# Fitting an antibody to a Rop-like nitrogen fixation protein

How does an antibody grip helices on which acidic side chains lie among aromatic and aliphatic ones? Covering nonpolar surface is favorable, but taking water from a charge is costly unless a polar partner replaces it. Our target, a Rop-like family nitrogen fixation protein from Hyphomicrobiales, poses this problem.

Target sequence: MATNDDVTRKEQAFSAAARRFPLAELAIRRLMGRSEDFCDLCADLADAERALAGVPDKTVAHWEERKREWQELIDHIVSEVAEALAKSEGRGPGSTG

Starting antibody Fv: VH: QITLKESGPTLVKPTQTLTLTCTFSGFSLRLASVIVSWIRQPPGKALEWLASIFKKYYEVNNPSLKSRLTVTKDTSKNQVVLTMTNMDPVDTATYYCARVLILDSGVLVIDVWGQGTLVTVSS VL: DIQMTQSPSSLSTSVGDRVTITCRASQGISNELAWYQQKPGKAPKLLIYAADKLESGVASRFSGSGSGTDFTFTISSLQPEDVATYFCQQYVSRPWTFGQGTKLEIK

Modelled complex:
Amino acid sequence: MATNDDVTRKEQAFSAAARRFPLAELAIRRLMGRSEDFCDLCADLADAERALAGVPDKTVAHWEERKREWQELIDHIVSEVAEALAKSEGRGPGSTG
Amino acid sequence: QITLKESGPTLVKPTQTLTLTCTFSGFSLRLASVIVSWIRQPPGKALEWLASIFKKYYEVNNPSLKSRLTVTKDTSKNQVVLTMTNMDPVDTATYYCARVLILDSGVLVIDVWGQGTLVTVSS
Amino acid sequence: DIQMTQSPSSLSTSVGDRVTITCRASQGISNELAWYQQKPGKAPKLLIYAADKLESGVASRFSGSGSGTDFTFTISSLQPEDVATYFCQQYVSRPWTFGQGTKLEIK
């Protein structure tokens, strides 16, 4: 049985992915249920978004650079989530029919 | 009791490629959430940040060394690997790996360091 | 790149004395500065982050202060086990850069 911390971590990971892919909630839950790597990827997204949200909102050069650095990581993770979801739905990008 | 240990050759000839391994001990790594940095210190000089690696292959390198550095994770071995090409005597230094925390303000701070390994570049 | 200039480079003083080490950044780094202790033959250890916040488990005789470009690290009453080299580091922007260190010895 998962601990309360494990359940909270997994729900935070799901929420982060679902915010980015709202029409794919069932696919996200299904893939998280069978892939520990995908769970970790979604958890990384949640962690990166929390870090970005923690950066002060004021326009200061160092904080703008930090926001950009976190956003670049987030964009990379979002791209990987999208790829994993597309692969899990049984067809690659070139096999539309 | 988290520990990091650097391993690899202690003597490298100029122009050769250095490969150093950082091995995590005292815990089970779920490497997806671990951020690791490489830092070096030439004798008598300041520490110099080399690179950090985030999940999978997303790495950030010191611009002055970017073309020479590669950092990869090996999740099956609890290891992070630094590769540095075209070594020169000026690259003689103690090399450290380190774990990085994410603070509340979205900043990264080094919290655990390895013991370091001296690499000498000499003919 | 942000240059970190640390002074003094070495310091020799007595048990019980107050120790002050300074670190200056070549441009503003807000409060995003850490202090590390490295004993001979040992890995560096984080003491202070965010300029003035003590890392968990670090003795209260260590403190830090400053903001912007000028920062100070203080040991209020030097103990024998504090013999080490001390480094500052900015983490406001990449590349992250370090002071050259202050070697602290006891007379």

HC and LC mark the binder's heavy and light chains, and residues without a prefix belong to the target. Numbering is sequential along each chain. All structures and binding outcomes here are computed rather than measured.

## 1. LC R94H

Problem: What does LC R94H, in CDR-L3, do to the starting design?

Solution: Predicted binding is about the same, so the start remains the running best. The arginine lies against E69 and forms a salt bridge with it. The histidine design cannot be placed reliably, leaving this tolerance unexplained.

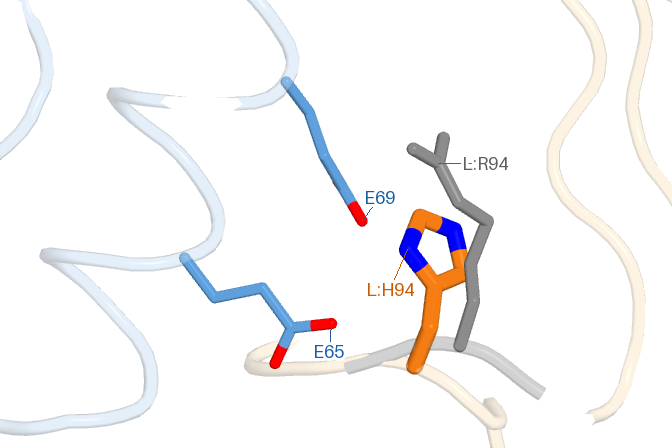
LC R94H beside E65 and E69, with the old side chain gray, the new one orange and target residues blue. Here and below, any dashes link polar atoms that lie close in one sampled model; the text follows the consensus of the predictions, so the two can differ.

## 2. HC A32K/LC R94N

Problem: Suppose we change CDR-H1 and CDR-L3 together, with HC A32K/LC R94N?

Solution: This design is predicted to bind more weakly. HC A32 only grazes D40 and D44, which might suit a lysine, but asparagine cannot keep the salt bridge to E69. The new pose is uncertain, and neither substitution can be singled out.

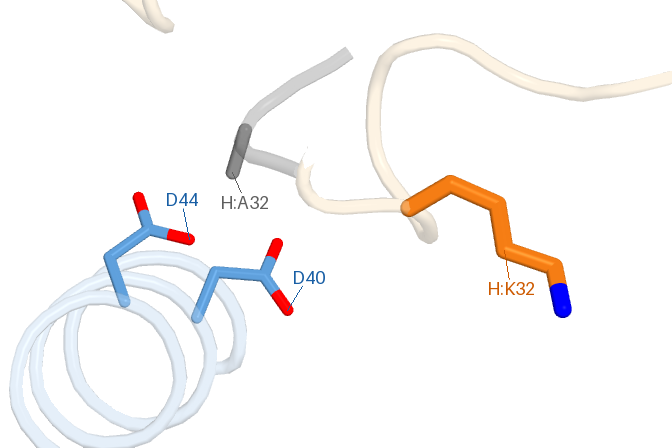
HC A32K near D40 and D44, with the variant laid onto the earlier design's pose.

## 3. HC S33Y/G106A

Problem: What follows when HC S33Y/G106A enlarges small residues in CDR-H1 and CDR-H3?

Solution: The pair is predicted to bind more weakly than the start. Beforehand, HC S33 brushes D44 and the HC G106 backbone hydrogen-bonds to W70. Either position might be short of room, but there is no dependable pose to confirm it.

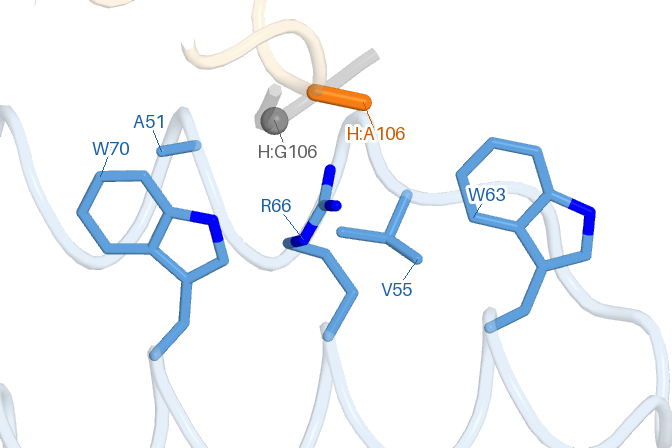
HC G106A among A51, V55, W63, R66 and W70.

## 4. HC L108K/LC R94G

Problem: How does HC L108K/LC R94G, altering both CDR3 loops, compare with the start?

Solution: It is predicted to bind more weakly. HC L108 rests against W70, where a charged lysine is plausibly a poorer partner, and glycine has no side chain to offer E69. Without a reliable pose, either could be responsible.

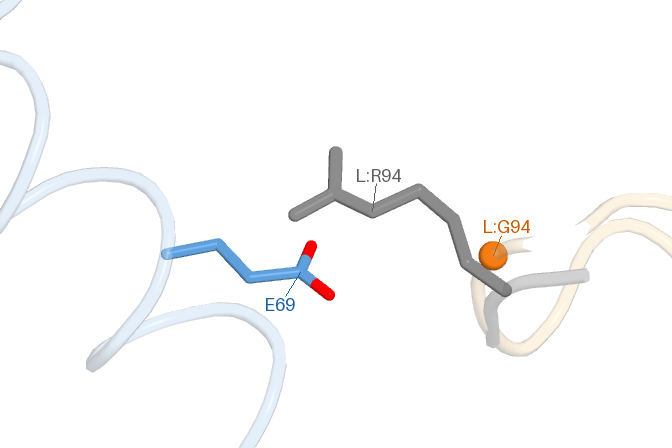
LC R94G beside E69.

## 5. HC K56R

Problem: Does HC K56R, exchanging positive side chains in CDR-H2, matter?

Solution: Yes, the design is predicted to bind more weakly, and the start stays the running best. The lysine has no consistent target partner and the arginine's placement is uncertain, so contacts do not explain this.

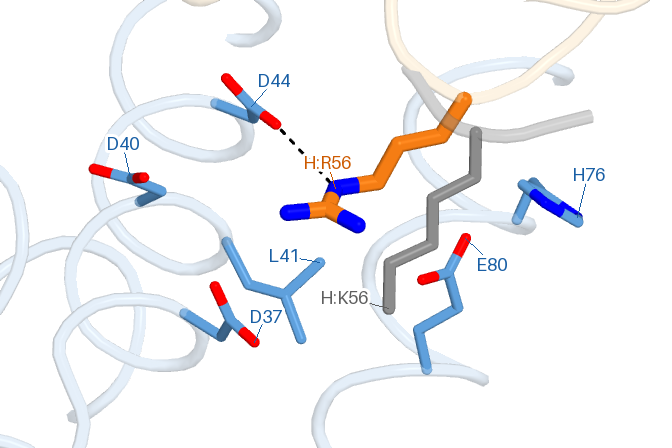
HC K56R with D37, D40, L41, D44, H76 and E80.

## 6. HC K55F

Problem: What about the neighboring CDR-H2 position, with HC K55F?

Solution: This design is predicted to bind far more tightly and becomes the running best. The lysine only skims D40 and D44, whereas phenylalanine settles against D44, A48, W70 and L73. The ring probably helps by burying nonpolar surface amid the acids. Next door, HC K56 gains a salt bridge with D37.

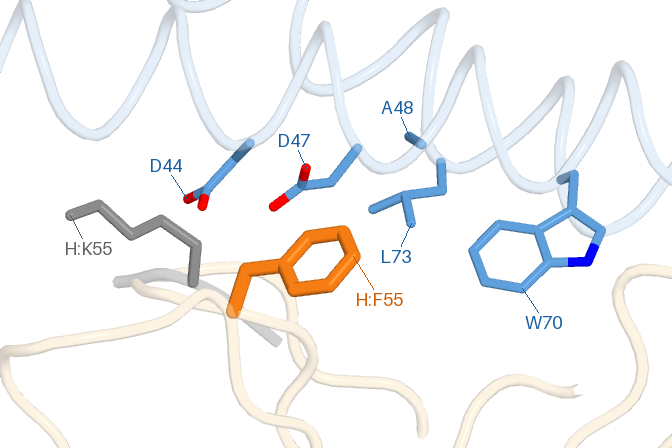
HC K55F among D44, D47, A48, W70 and L73, with the old binder laid onto the new pose.

## 7. HC G106I

Problem: With HC F55 carried forward, what does HC G106I do in CDR-H3?

Solution: The result is predicted to bind more weakly. Isoleucine reaches V55 and W63, and its backbone hydrogen-bonds to R66, whereas glycine's bonds to W70. A branched side chain may force a loop shape that costs more than the added packing returns.

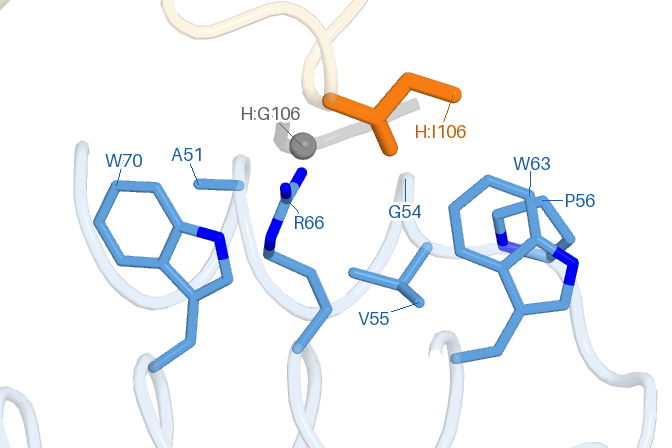
HC G106I with V55, W63, R66, W70 and their neighbors.

## 8. LC R94Y

Problem: How does an aromatic ring fare in CDR-L3, through LC R94Y?

Solution: Predicted binding is essentially unchanged, and the running best stands. Here the arginine leans on E69 without a salt bridge, so there may be little to lose. Tyrosine finds no lasting contact, while HC V107 gains packing against W63.

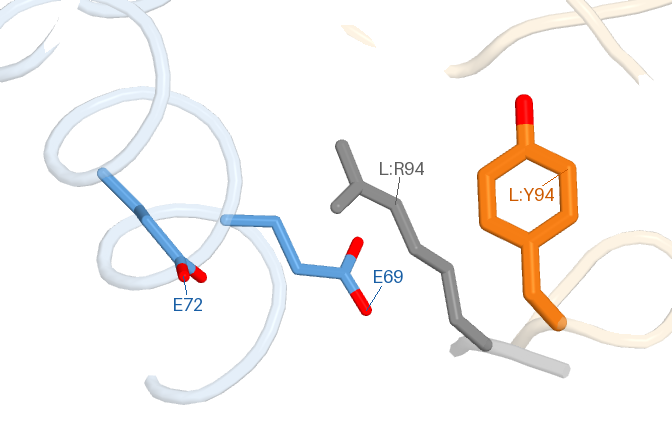
LC R94Y near E69 and E72.

## 9. HC Y58R/LC R94H

Problem: What if HC Y58R/LC R94H adds an arginine to CDR-H2 and removes one from CDR-L3?

Solution: The combination is predicted to bind more weakly. HC Y58 lies against L73 and H76; arginine keeps L73 and pairs with E72 but gives up H76. LC H94 scarcely reaches E69, while HC R30 gains a salt bridge to E36. The new charge pairs apparently fail to offset the lost packing, though the substitutions' effects cannot be separated.

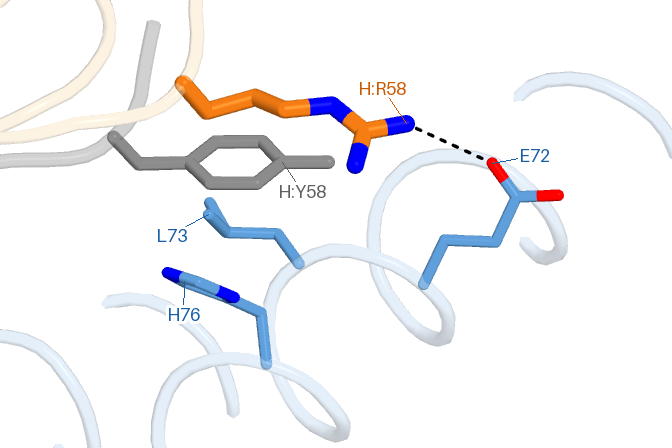
HC Y58R beside E72, L73 and H76.

## 10. HC V107G/LC Y91S

Problem: What comes of trimming side chains in both CDR3 loops with HC V107G/LC Y91S?

Solution: The design is predicted to bind more tightly, so both substitutions join the running best. Beforehand, the valine presses on R66 and the tyrosine has no stable contact. Their replacements only brush R66, and LC S30 now meets W63. Less bulk may let the loops settle better, but the credit belongs to the pair.

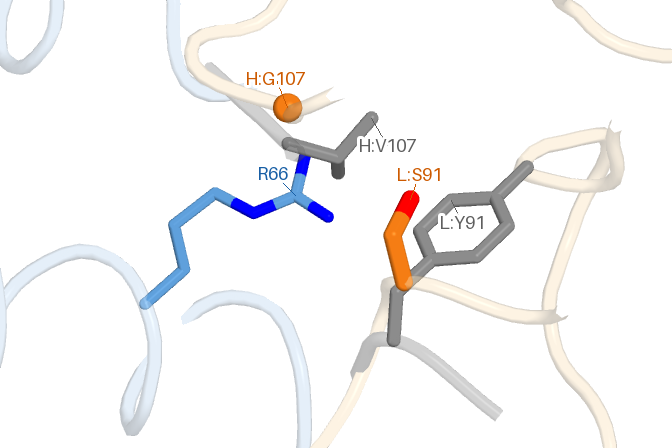
HC V107G/LC Y91S around R66.

## 11. HC S33A/Y58R

Problem: Where does HC S33A/Y58R, in CDR-H1 and CDR-H2, rank?

Solution: Against the new running best, it is predicted to bind more weakly. Alanine still touches D47 but lacks the hydroxyl that hydrogen-bonds to D44 and D47. Arginine makes a salt bridge with E72, replacing tyrosine's hydrogen bond to E72 and its packing on E72, L73 and H76. Either loss could matter.

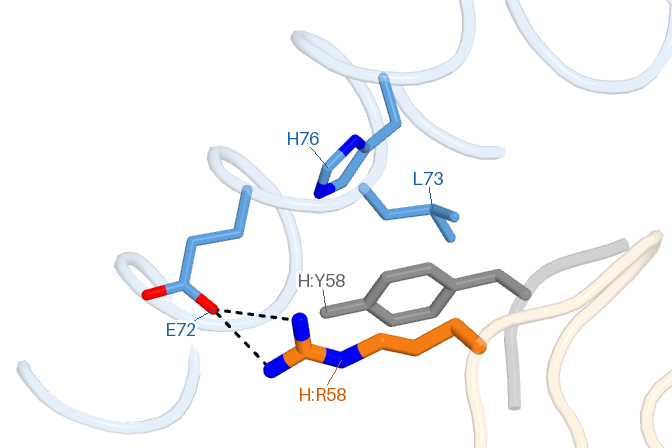
HC Y58R with E72, L73 and H76.

## 12. LC E32I/R94K

Problem: What should we expect from LC E32I/R94K, in CDR-L1 and CDR-L3?

Solution: This pair is predicted to bind more weakly. Isoleucine trades glutamate's salt bridge with R66 for contact with W63. Lysine preserves the bridge to E69 but not arginine's packing there. Depriving R66 of its charged partner is a plausible cost, though it is not tested alone.

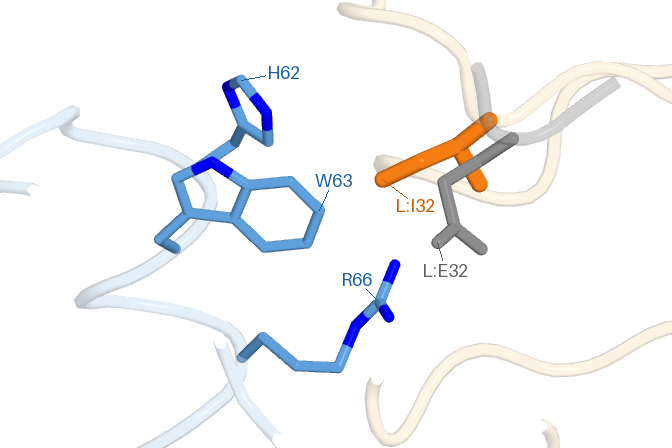
LC E32I near H62, W63 and R66.

## 13. LC R94H

Problem: What does LC R94H alone do to the present running best?

Solution: Here the design is predicted to bind more weakly, so arginine stays. Histidine loses both the packing and the salt bridge at E69, and the HC S105 backbone loses its hydrogen bond to R66. The same substitution is neutral in design 1, suggesting that this arginine's value depends on the surrounding interface.

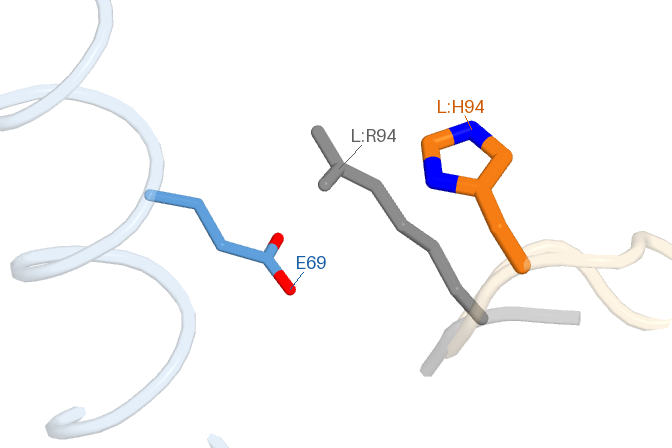
LC R94H next to E69.

## 14. HC Y57N

Problem: What happens when HC Y57N replaces a CDR-H2 ring with a small amide?

Solution: Predicted to bind more tightly, this becomes the running best. Tyrosine hardly touches H76, whereas asparagine hydrogen-bonds to H76 and E80, probably because its shorter reach suits these polar neighbors. HC S33 also gains a hydrogen bond to R9.

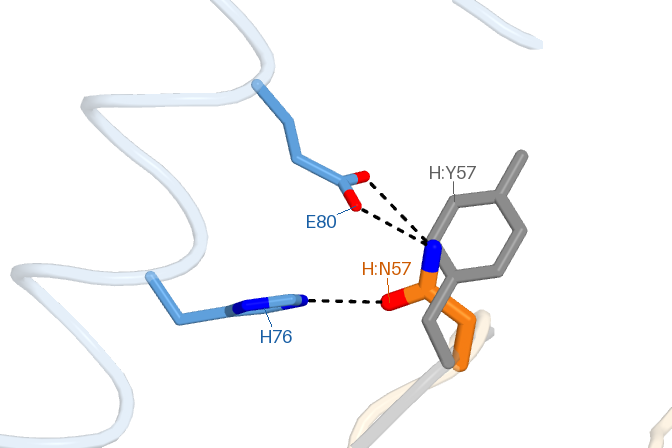
HC Y57N beside H76 and E80.

## 15. HC F54D

Problem: And if HC F54D replaces another CDR-H2 ring with a carboxylate?

Solution: That design is predicted to bind far more weakly and is set aside. Phenylalanine covers W70 and L73, while aspartate merely grazes L73, and HC S33 loses its packing against D44. The likely cost is lost nonpolar burial, compounded by negative charge near an acidic surface.

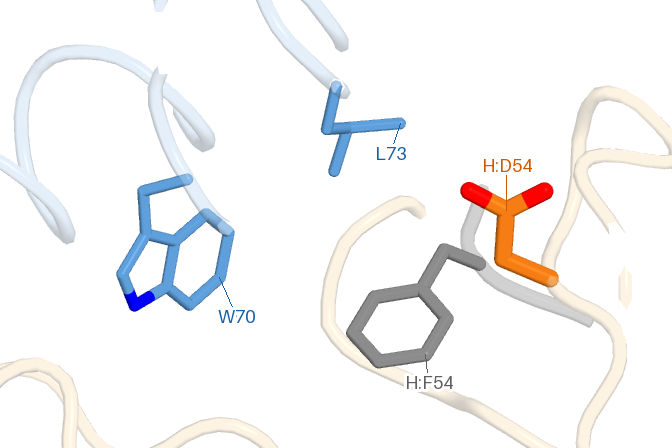
HC F54D against W70 and L73.

## What this target wants

The overall best is design 14, which carries HC K55F/Y57N/V107G and LC Y91S. It is predicted to bind far more tightly than the start, with a confidently modelled interface.

Final sequence: VH: QITLKESGPTLVKPTQTLTLTCTFSGFSLRLASVIVSWIRQPPGKALEWLASIFFKNYEVNNPSLKSRLTVTKDTSKNQVVLTMTNMDPVDTATYYCARVLILDSGGLVIDVWGQGTLVTVSS VL: DIQMTQSPSSLSTSVGDRVTITCRASQGISNELAWYQQKPGKAPKLLIYAADKLESGVASRFSGSGSGTDFTFTISSLQPEDVATYFCQQSVSRPWTFGQGTKLEIK

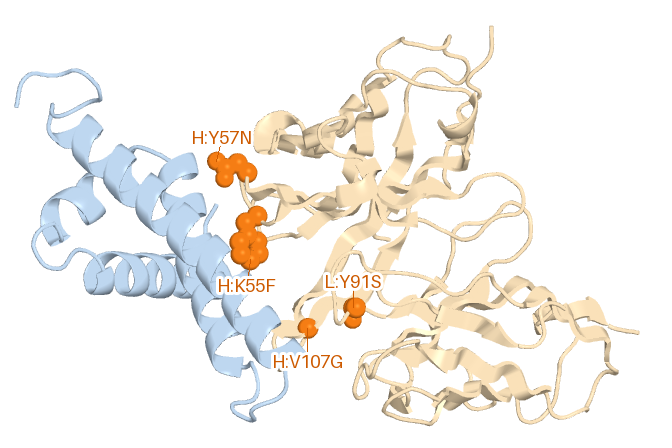
The final complex, with the target pale blue, the binder pale orange and side chains that differ from the start as orange spheres.

The predictions favor a nonpolar center over W70 and L73, supplied by aromatic HC F54, HC F55 and HC Y58 together with HC I102. Around it they favor short hydrogen-bonding side chains: HC S33 toward R9, D44 and D47, and HC N57 toward H76 and E80. Complementary charges complete the modelled interface, pairing HC R30 with D37 and D40, LC E32 with R66, and LC R94 with E69. Near R66 and W70, small residues are preferred, namely HC G106 and the jointly tested HC G107 and LC S91.

The predictions argue against an acid at HC 54 and bulk at HC 106. They also caution against adding positive charge simply because the target is acidic: both designs with HC R58 gain a salt bridge yet, with their accompanying substitutions, are predicted to bind more weakly.